A nanobody against a Halogranum AsnC/Lrp domain

How does a small protein grip a surface that is charged in one place, greasy in another and lined with backbone groups in a third? The ligand binding domain-containing protein of the AsnC/Lrp transcription regulator family from Halogranum poses this problem, with glutamates, hydrophobic helical side chains and a strand lying close together. All structures and binding effects here are computed, and none is measured.

Target sequence: MVHAYVMVAAESGESPAVLSTISEFENVTESHIVAGEWDLIVEVDADRIYEVLKLVSSNVGTVEGVEATRTYIALE

Starting nanobody: QVQLQESGGGLVQAGGSLRLSCAASGITISNNQLAWYRQTPGKQRERIAIIYITGKIKYVDSVKGRFTISRDDAKNTMYLQMNSLIPEDTAVYYCNLKKFDPFETEDFWGRGTQVTVSS

Folding the sequences together gives this model.
Amino acid sequence: MVHAYVMVAAESGESPAVLSTISEFENVTESHIVAGEWDLIVEVDADRIYEVLKLVSSNVGTVEGVEATRTYIALE
Amino acid sequence: QVQLQESGGGLVQAGGSLRLSCAASGITISNNQLAWYRQTPGKQRERIAIIYITGKIKYVDSVKGRFTISRDDAKNTMYLQMNSLIPEDTAVYYCNLKKFDPFETEDFWGRGTQVTVSS
């Protein structure tokens, strides 16, 4: 079991729509709009690490309104 | 290592047309997000056209119907066809490539090309 956190930067005014879309993706367990340098935090659970990376590159990266992502894999 | 180089800018009379090109090296444009931006003196850089990774295309209202973004994956080049130009289109035009690397998104910019539309 792999736990990961994906930080998301969104285009101005797009955070609610991005949240709504991302929250429905498989393996996404939580997603929140946050205050700070990033606009959303996305929590991901998967069986294998490549499933996390595929989610980011193939799903999150295709969402209209996403400007940038950064992924942290939980080690503990 | 990654470079984006714009070309095709210049001086044109109102009502005229220009075709901008953006040649990429060190990275392929396929499967990446592509966009054109412009910046006029005293204003922030504005995105005017985008091709999303899905292939969906969007334009800002001020250029819709007059400008067409396209790409040629075989030449690793994207284009902006600019028709019915008006003096308000005078700006530096930048191409942009955004790669959603799984660990961290990468953002690449050209150096810009000047477009000047005279009345």

Numbering is sequential along each chain, rather than by an antibody scheme. Target residues are marked as such, and all others belong to the binder. Initially, CDR3 runs along the target's strand from Glu67 to Thr71, CDR2 meets target Thr62 and Glu64, and framework Arg47 pairs with target Glu11. Each step edits the best design so far, called the template.

Q: What follows from asparagine in place of Phe100, glutamine in place of Asp101 and isoleucine in place of Thr105, all in CDR3?

A: Predicted affinity is lower, and no reliable pose emerges. In the template, Phe100 rests against target Gly61, Val66 and Glu67, Asp101 only grazes the target, and Thr105 hydrogen bonds to target Thr69. Losing both a ring and a hydroxyl could explain the decline.

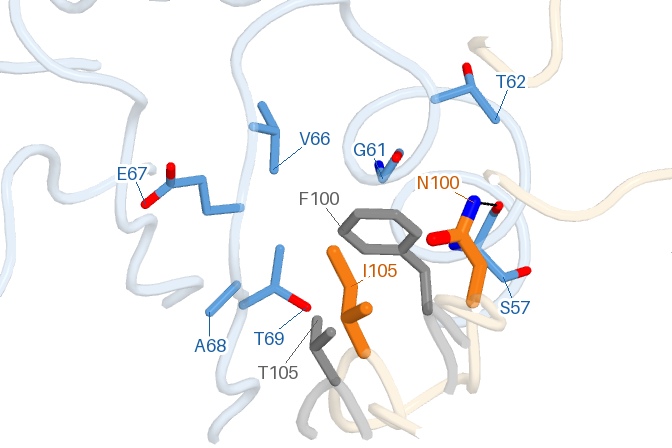
Asparagine in place of Phe100 and isoleucine in place of Thr105 near target Gly61, Val66 and Thr69, with old side chains gray, new ones orange and target residues blue. In every panel, a dashed line is a polar contact in that particular model; only those that persist from model to model count as bonds in the text.

Q: What about threonine in place of Ile53 and leucine in place of Thr54 in CDR2, with methionine in place of Pro102 in CDR3?

A: The calculation favors this set, which becomes the template. Thr53 still touches target Thr62 and adds a hydrogen bond to the backbone of target Gly61. Leu54 settles against target Thr62, which Thr54 merely brushed. Met102 keeps proline's backbone bond to target Thr71 and extends its reach from target Leu53 to Ile49 and Val52, as suits a flexible, nonpolar chain. Phe100 gains target Thr69, while Phe103 leaves target Leu53. Any of the edits could contribute.

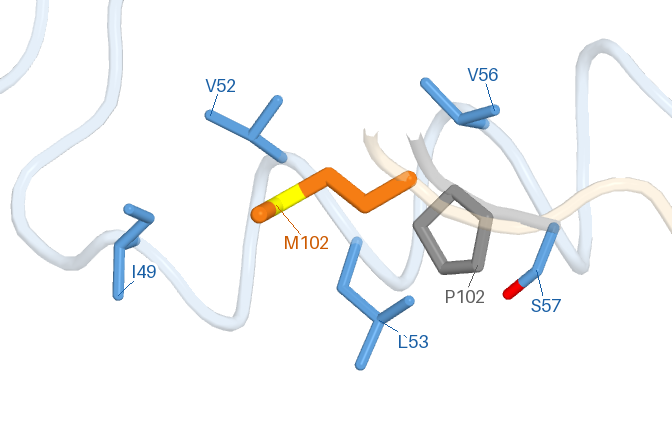
Methionine in place of Pro102 beside target Ile49, Val52 and Leu53.

Q: How does the template respond to methionine in place of Tyr52 in CDR2 and tyrosine in place of Phe103 in CDR3?

A: The predicted effect is strongly negative. Met52 lies against target Glu64 as tyrosine did, but lacks the hydroxyl to bond with target Glu11. Thr53 also loses its bond to target Gly61. Tyr103 simply preserves the backbone pairing with target Thr71, so the damage may lie in CDR2.

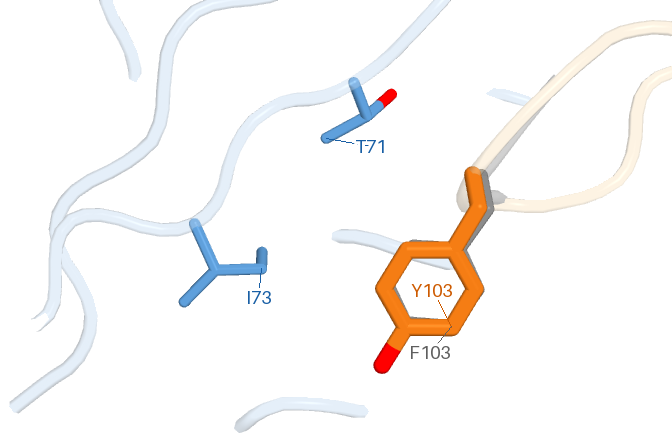
Tyrosine in place of Phe103 near target Thr71 and Ile73.

Q: What comes of valine in place of Leu54 in CDR2, with glycine in place of Phe100 and lysine in place of Glu104 in CDR3?

A: These edits are expected to hurt badly, and the binder cannot be placed reliably. Valine shortens the side chain touching target Thr62, and glycine removes a broadly packed ring. Lysine puts a positive charge where Glu104 formed a salt bridge with target Arg70, probably turning attraction into repulsion.

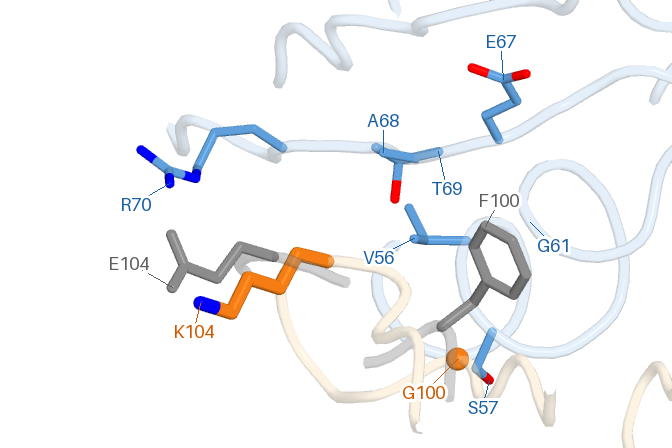
Glycine in place of Phe100 and lysine in place of Glu104 near target Gly61, Glu67 and Arg70.

Q: Suppose CDR2 takes serine in place of Tyr52, while CDR3 takes leucine in place of Phe103 and aspartate in place of Glu104?

A: Predicted affinity is much lower, with no dependable pose. Serine keeps a hydroxyl and aspartate keeps a charge, but they may be too short to reach target Glu11 and Arg70, respectively. Phe103 bonds through its backbone, which leucine could also do.

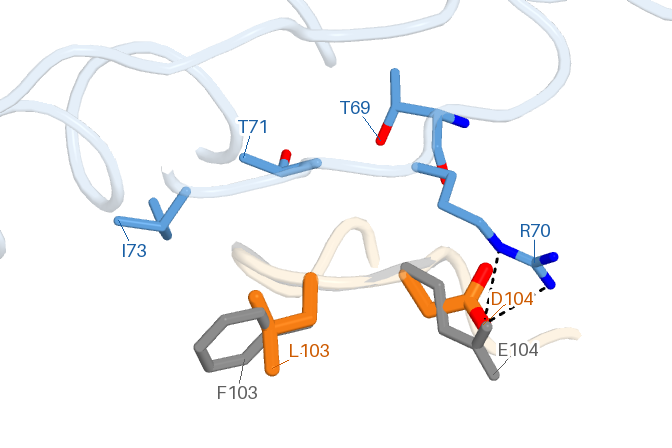
Leucine in place of Phe103 and aspartate in place of Glu104 near target Arg70 and Thr71.

Q: How does CDR3 fare with arginine in place of Lys98, leucine in place of Phe100 and glutamine in place of Asp101?

A: The calculation strongly disfavors them and leaves the pose uncertain. In this template Lys98 and Asp101 hardly meet the target, whereas Phe100 spans target Gly61 and Val66 through Thr69. Leucine is also hydrophobic, but may not cover what a flat ring covers.

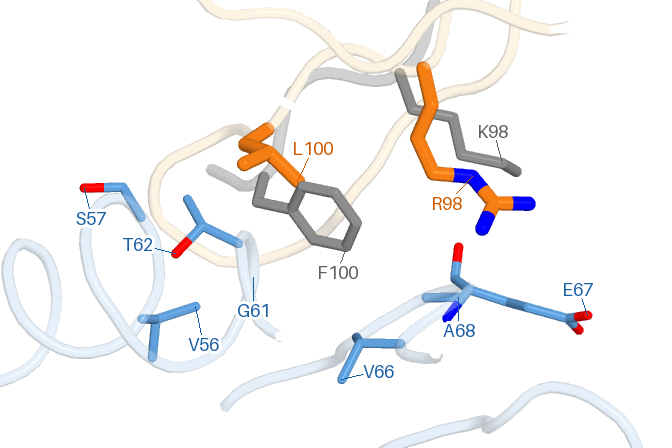
Leucine in place of Phe100 and arginine in place of Lys98 near target Gly61, Val66 and Glu67.

Q: What happens with isoleucine in place of Leu54 in CDR2, plus leucine in place of Asp101 and tryptophan in place of Phe103 in CDR3?

A: The predicted effect is large and negative. Ile54 still meets target Thr62, Leu101 stays peripheral, and Trp103 adds packing against target Thr71 and Ile73. However, Thr53 loses its bond to target Gly61, and Phe100 loses target Thr69. The extra bulk may gain local contact while unsettling the fit elsewhere.

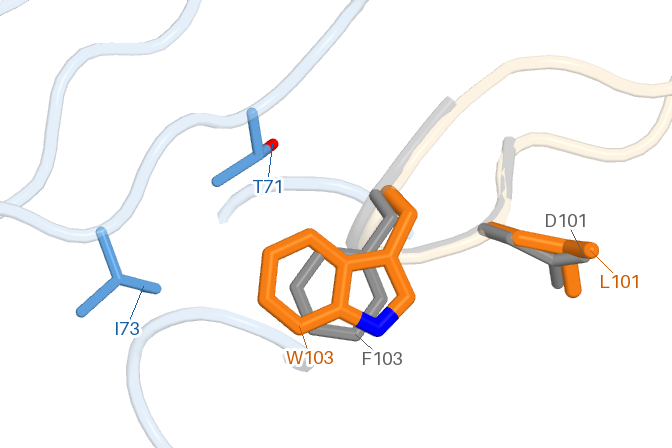
Tryptophan in place of Phe103 and leucine in place of Asp101, with target Thr71 and Ile73.

Q: And isoleucine in place of Tyr52 in CDR2, with glutamate in place of Phe103 and aspartate in place of Glu104 in CDR3?

A: Predicted affinity is far lower, and no trustworthy pose results. Isoleucine cannot supply tyrosine's hydrogen bond to target Glu11, and aspartate shortens the link to target Arg70. Glu103 also brings a charge near hydrophobic target Ile73. Each is a plausible cost.

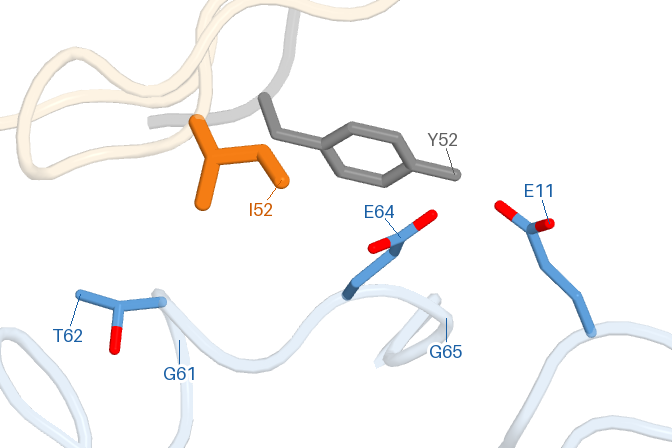
Isoleucine in place of Tyr52 near target Glu11 and Glu64.

Q: What do histidine in place of Lys56 and arginine in place of Lys58 do in CDR2?

A: They are expected to help, and both enter the template. Each lysine formed a salt bridge with target Glu64. His56 now hydrogen bonds to that residue and stays against it, while Arg58 bridges to target Glu11, Glu14 and Glu64. Arginine's broad guanidinium group seems well suited to clustered carboxylates, though the edits are not tested apart. Gln33 in CDR1 also gains a bond to the backbone of target Val66.

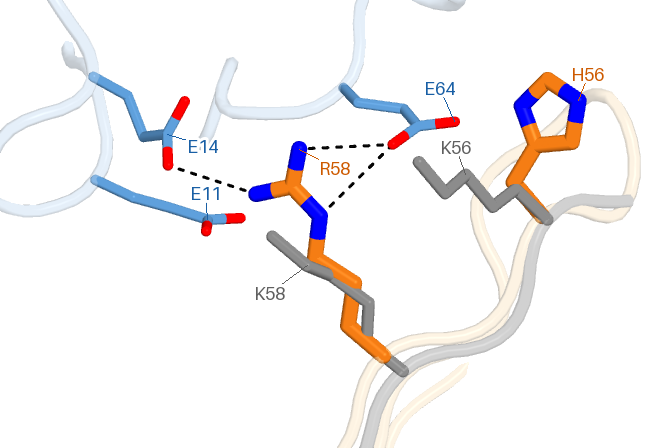
Arginine in place of Lys58 and histidine in place of Lys56 beside target Glu11, Glu14 and Glu64.

Q: What results from isoleucine in place of Arg58 in CDR2, with tyrosine in place of Met102 and glutamine in place of Phe103 in CDR3?

A: This set is heavily disfavored by the calculation, which finds no convincing pose. Isoleucine has no charge to offer the target's glutamates. Tyrosine's rigid ring may fit poorly where methionine lies against the target's helix, while Gln103 could in principle retain the backbone pairing.

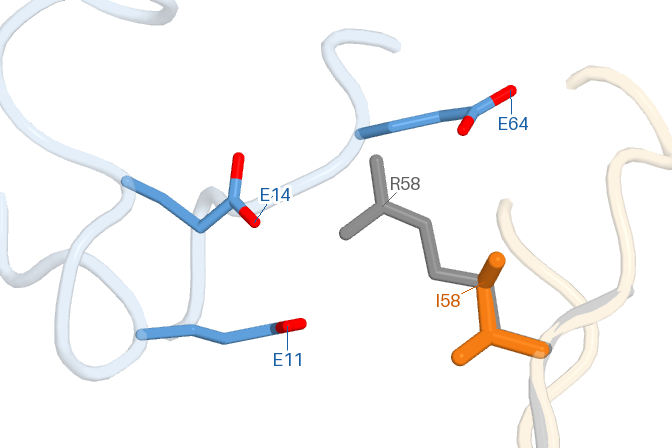
Isoleucine in place of Arg58, overlaid on the template's pose, with target Glu11, Glu14 and Glu64.

Q: What of tyrosine in place of Gln33 in CDR1, alongside tyrosine in place of Met102 and leucine in place of Thr105 in CDR3?

A: Predicted affinity is sharply lower, and the placement is unreliable. The edits remove the amide of Gln33, whose partner is target Val66, and the hydroxyl of Thr105 beside target Thr69. Tyr102 again accompanies a large loss, suggesting a poor fit without proving it.

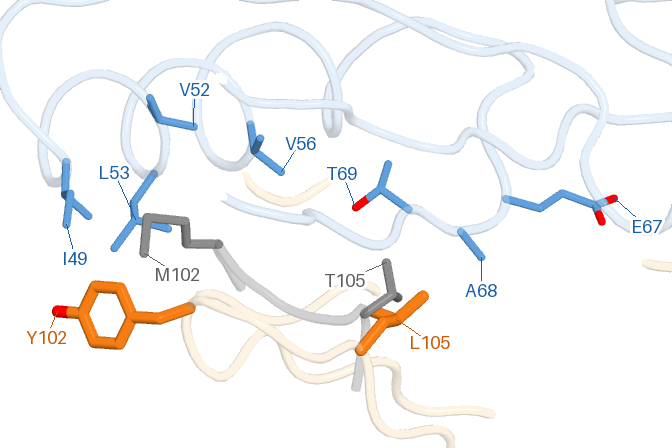
Tyrosine in place of Met102 and leucine in place of Thr105 near target Ile49, Leu53 and Thr69.

Q: Consider leucine in place of Ile50 and asparagine in place of Leu54 in CDR2, with lysine in place of Glu104 in CDR3: what changes?

A: The predicted effect is negative. Leu50 gives up a faint contact with target Glu11, Asn54 only skims target Thr62, and Lys104 cannot keep the salt bridge to target Arg70. Phe103 gains target Ile73, but Gln33, Tyr52 and Thr53 lose their hydrogen bonds, suggesting a general loosening.

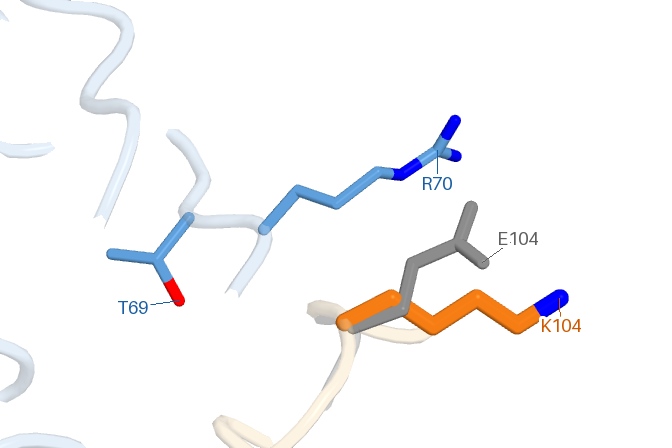
Lysine in place of Glu104 near target Thr69 and Arg70.

Q: What is the effect of glutamate in place of Arg58 in CDR2 and glutamate in place of Asp101 in CDR3?

A: The pair is expected to hurt greatly. The binder shifts, and neither new residue holds a steady contact. Framework Gln44 and Arg45 engage target Ser12, Glu14 and Glu11, while Gln33, Arg47 and Tyr52 lose their bonds. Repulsion between Glu58 and the target's glutamates is a likely cause.

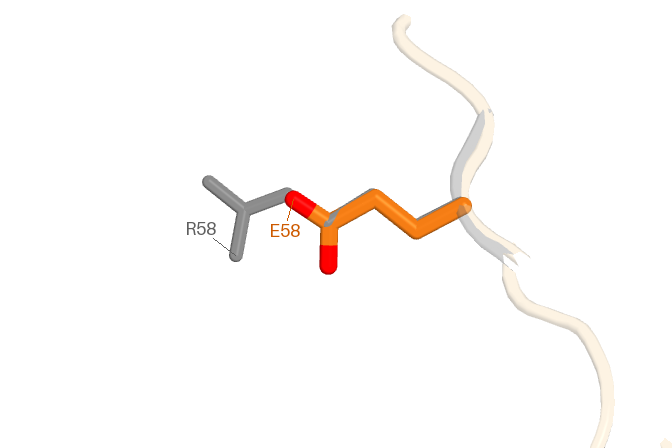
Glutamate in place of Arg58, with the old and new binders superimposed.

Q: What if CDR3 carries glutamate in place of Phe100, threonine in place of Phe103 and arginine in place of Glu104?

A: Predicted affinity is much lower, without a credible pose. Glu100 brings a charge to the ring's seat beside target Val66 and Glu67, and Arg104 would face the like charge of target Arg70. Either could outweigh the edit at 103, where the template bonds only through backbone.

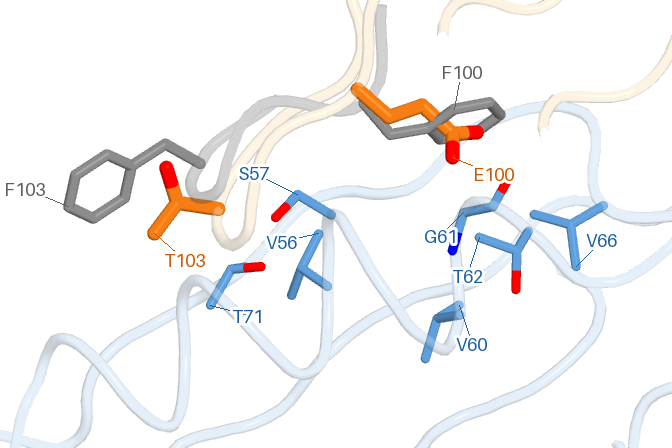
Glutamate in place of Phe100 and threonine in place of Phe103, overlaid on the template's pose, near target Gly61, Val66 and Thr71.

Q: How about glycine in place of Asp101, leucine in place of Phe103 and glutamate in place of Asp107, all in CDR3?

A: The predicted effect is positive, and the template adopts all three. Gly101 still just grazes target Val56 and Thr69, Leu103 keeps the backbone pairing with target Thr71, and position 107 remains out of steady contact. The contacts do not explain the gain, though glycine might ease the loop's turn. Leu103 is evidently tolerable here, which points to its companion edits for its earlier poor showing.

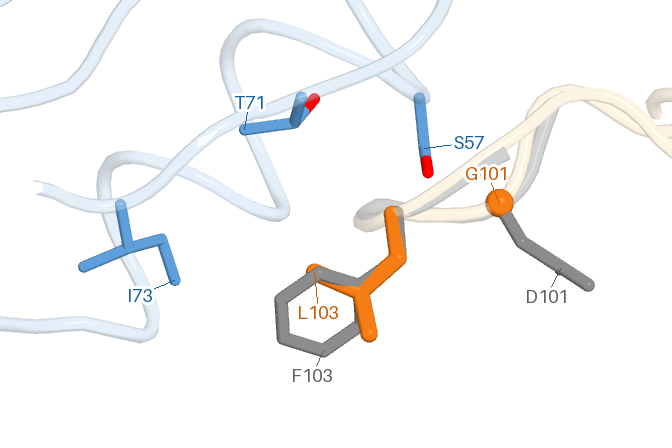
Leucine in place of Phe103 and glycine in place of Asp101, with target Ser57, Thr71 and Ile73.

Q: What do glycine in place of Asn31 and methionine in place of Gln33 do in CDR1?

A: Predicted affinity is essentially unchanged, so the template stays. Position 31 has no lasting contact either way. Met33 trades the bond to target Val66 for packing against target Glu67, while Tyr52 gains packing on target Glu11 and Thr53 loses it on target Thr62. These exchanges may cancel.

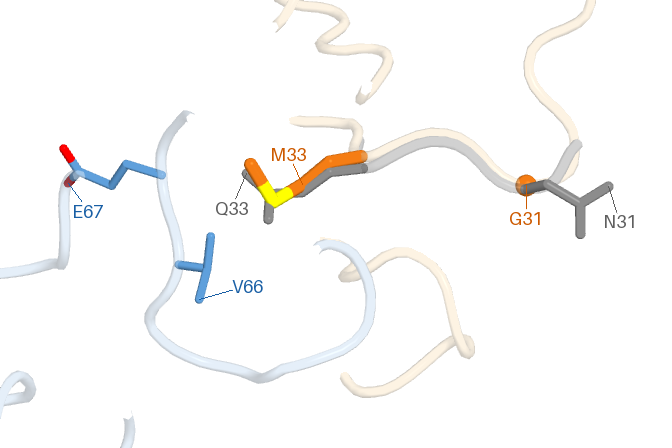
Methionine in place of Gln33 and glycine in place of Asn31, with target Val66 and Glu67.

Q: What follows from asparagine in place of Lys98, alanine in place of Leu103 and valine in place of Thr105 in CDR3?

A: The calculation strongly disfavors the set and gives no secure pose. Asparagine may not reach the backbone of target Glu67, to which Lys98 bonds in this template, and alanine trims the side chain at 103. Valine mimics threonine's shape but lacks the hydroxyl for bonding to target Thr69.

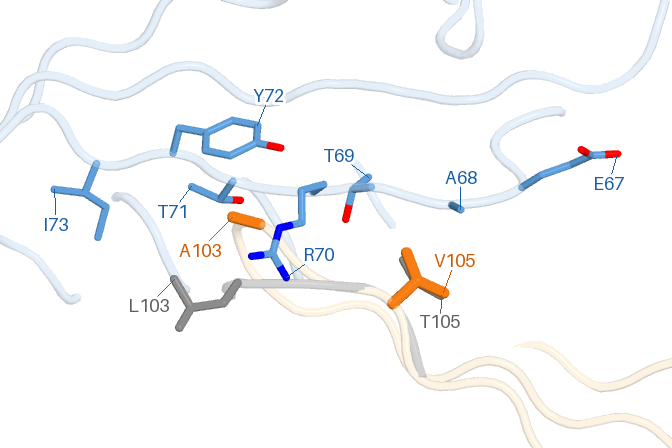
Valine in place of Thr105 and alanine in place of Leu103, overlaid on the template's pose, near target Thr69 and Thr71.

The best design overall carries Thr53, Leu54, His56, Arg58, Gly101, Met102, Leu103 and Glu107. Its predicted affinity is far higher than the start's, and its interface is modelled with confidence.

Final nanobody: QVQLQESGGGLVQAGGSLRLSCAASGITISNNQLAWYRQTPGKQRERIAIIYTLGHIRYVDSVKGRFTISRDDAKNTMYLQMNSLIPEDTAVYYCNLKKFGMLETEEFWGRGTQVTVSS

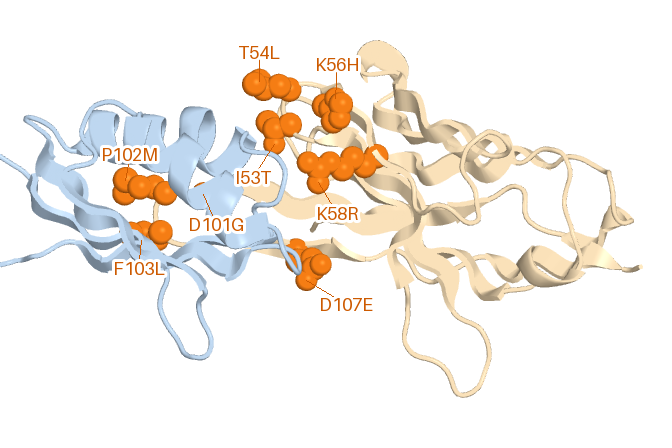
The whole final complex, with the target pale blue, the binder pale orange and side chains that differ from the start as orange spheres.

What does this target want? Since every step combines edits, preferences at single positions remain inferences. Facing target Glu11, Glu14 and Glu64, the predictions favor positive charges and hydrogen bond donors: Arg47, Tyr52, His56 and Arg58. Near target Gly61 and Thr62, they favor small, polar Thr53 beside nonpolar Leu54.

In CDR3, they favor a ring at 100 and flexible, hydrophobic Met102 against the target's helix. Along the target's strand, Lys98 reaches the backbone, Leu103 pairs backbone to backbone, Glu104 meets target Arg70, and Thr105 supplies a hydroxyl. Glycine suits position 101, and CDR1 shows some latitude.

The predictions argue against removing the rings at 52 and 100, losing the positive charge at 58, shortening or reversing the charge at 104, and putting tyrosine at 102 or a purely nonpolar side chain at 105. Added contacts, such as tryptophan makes at 103, are no guarantee of higher predicted affinity.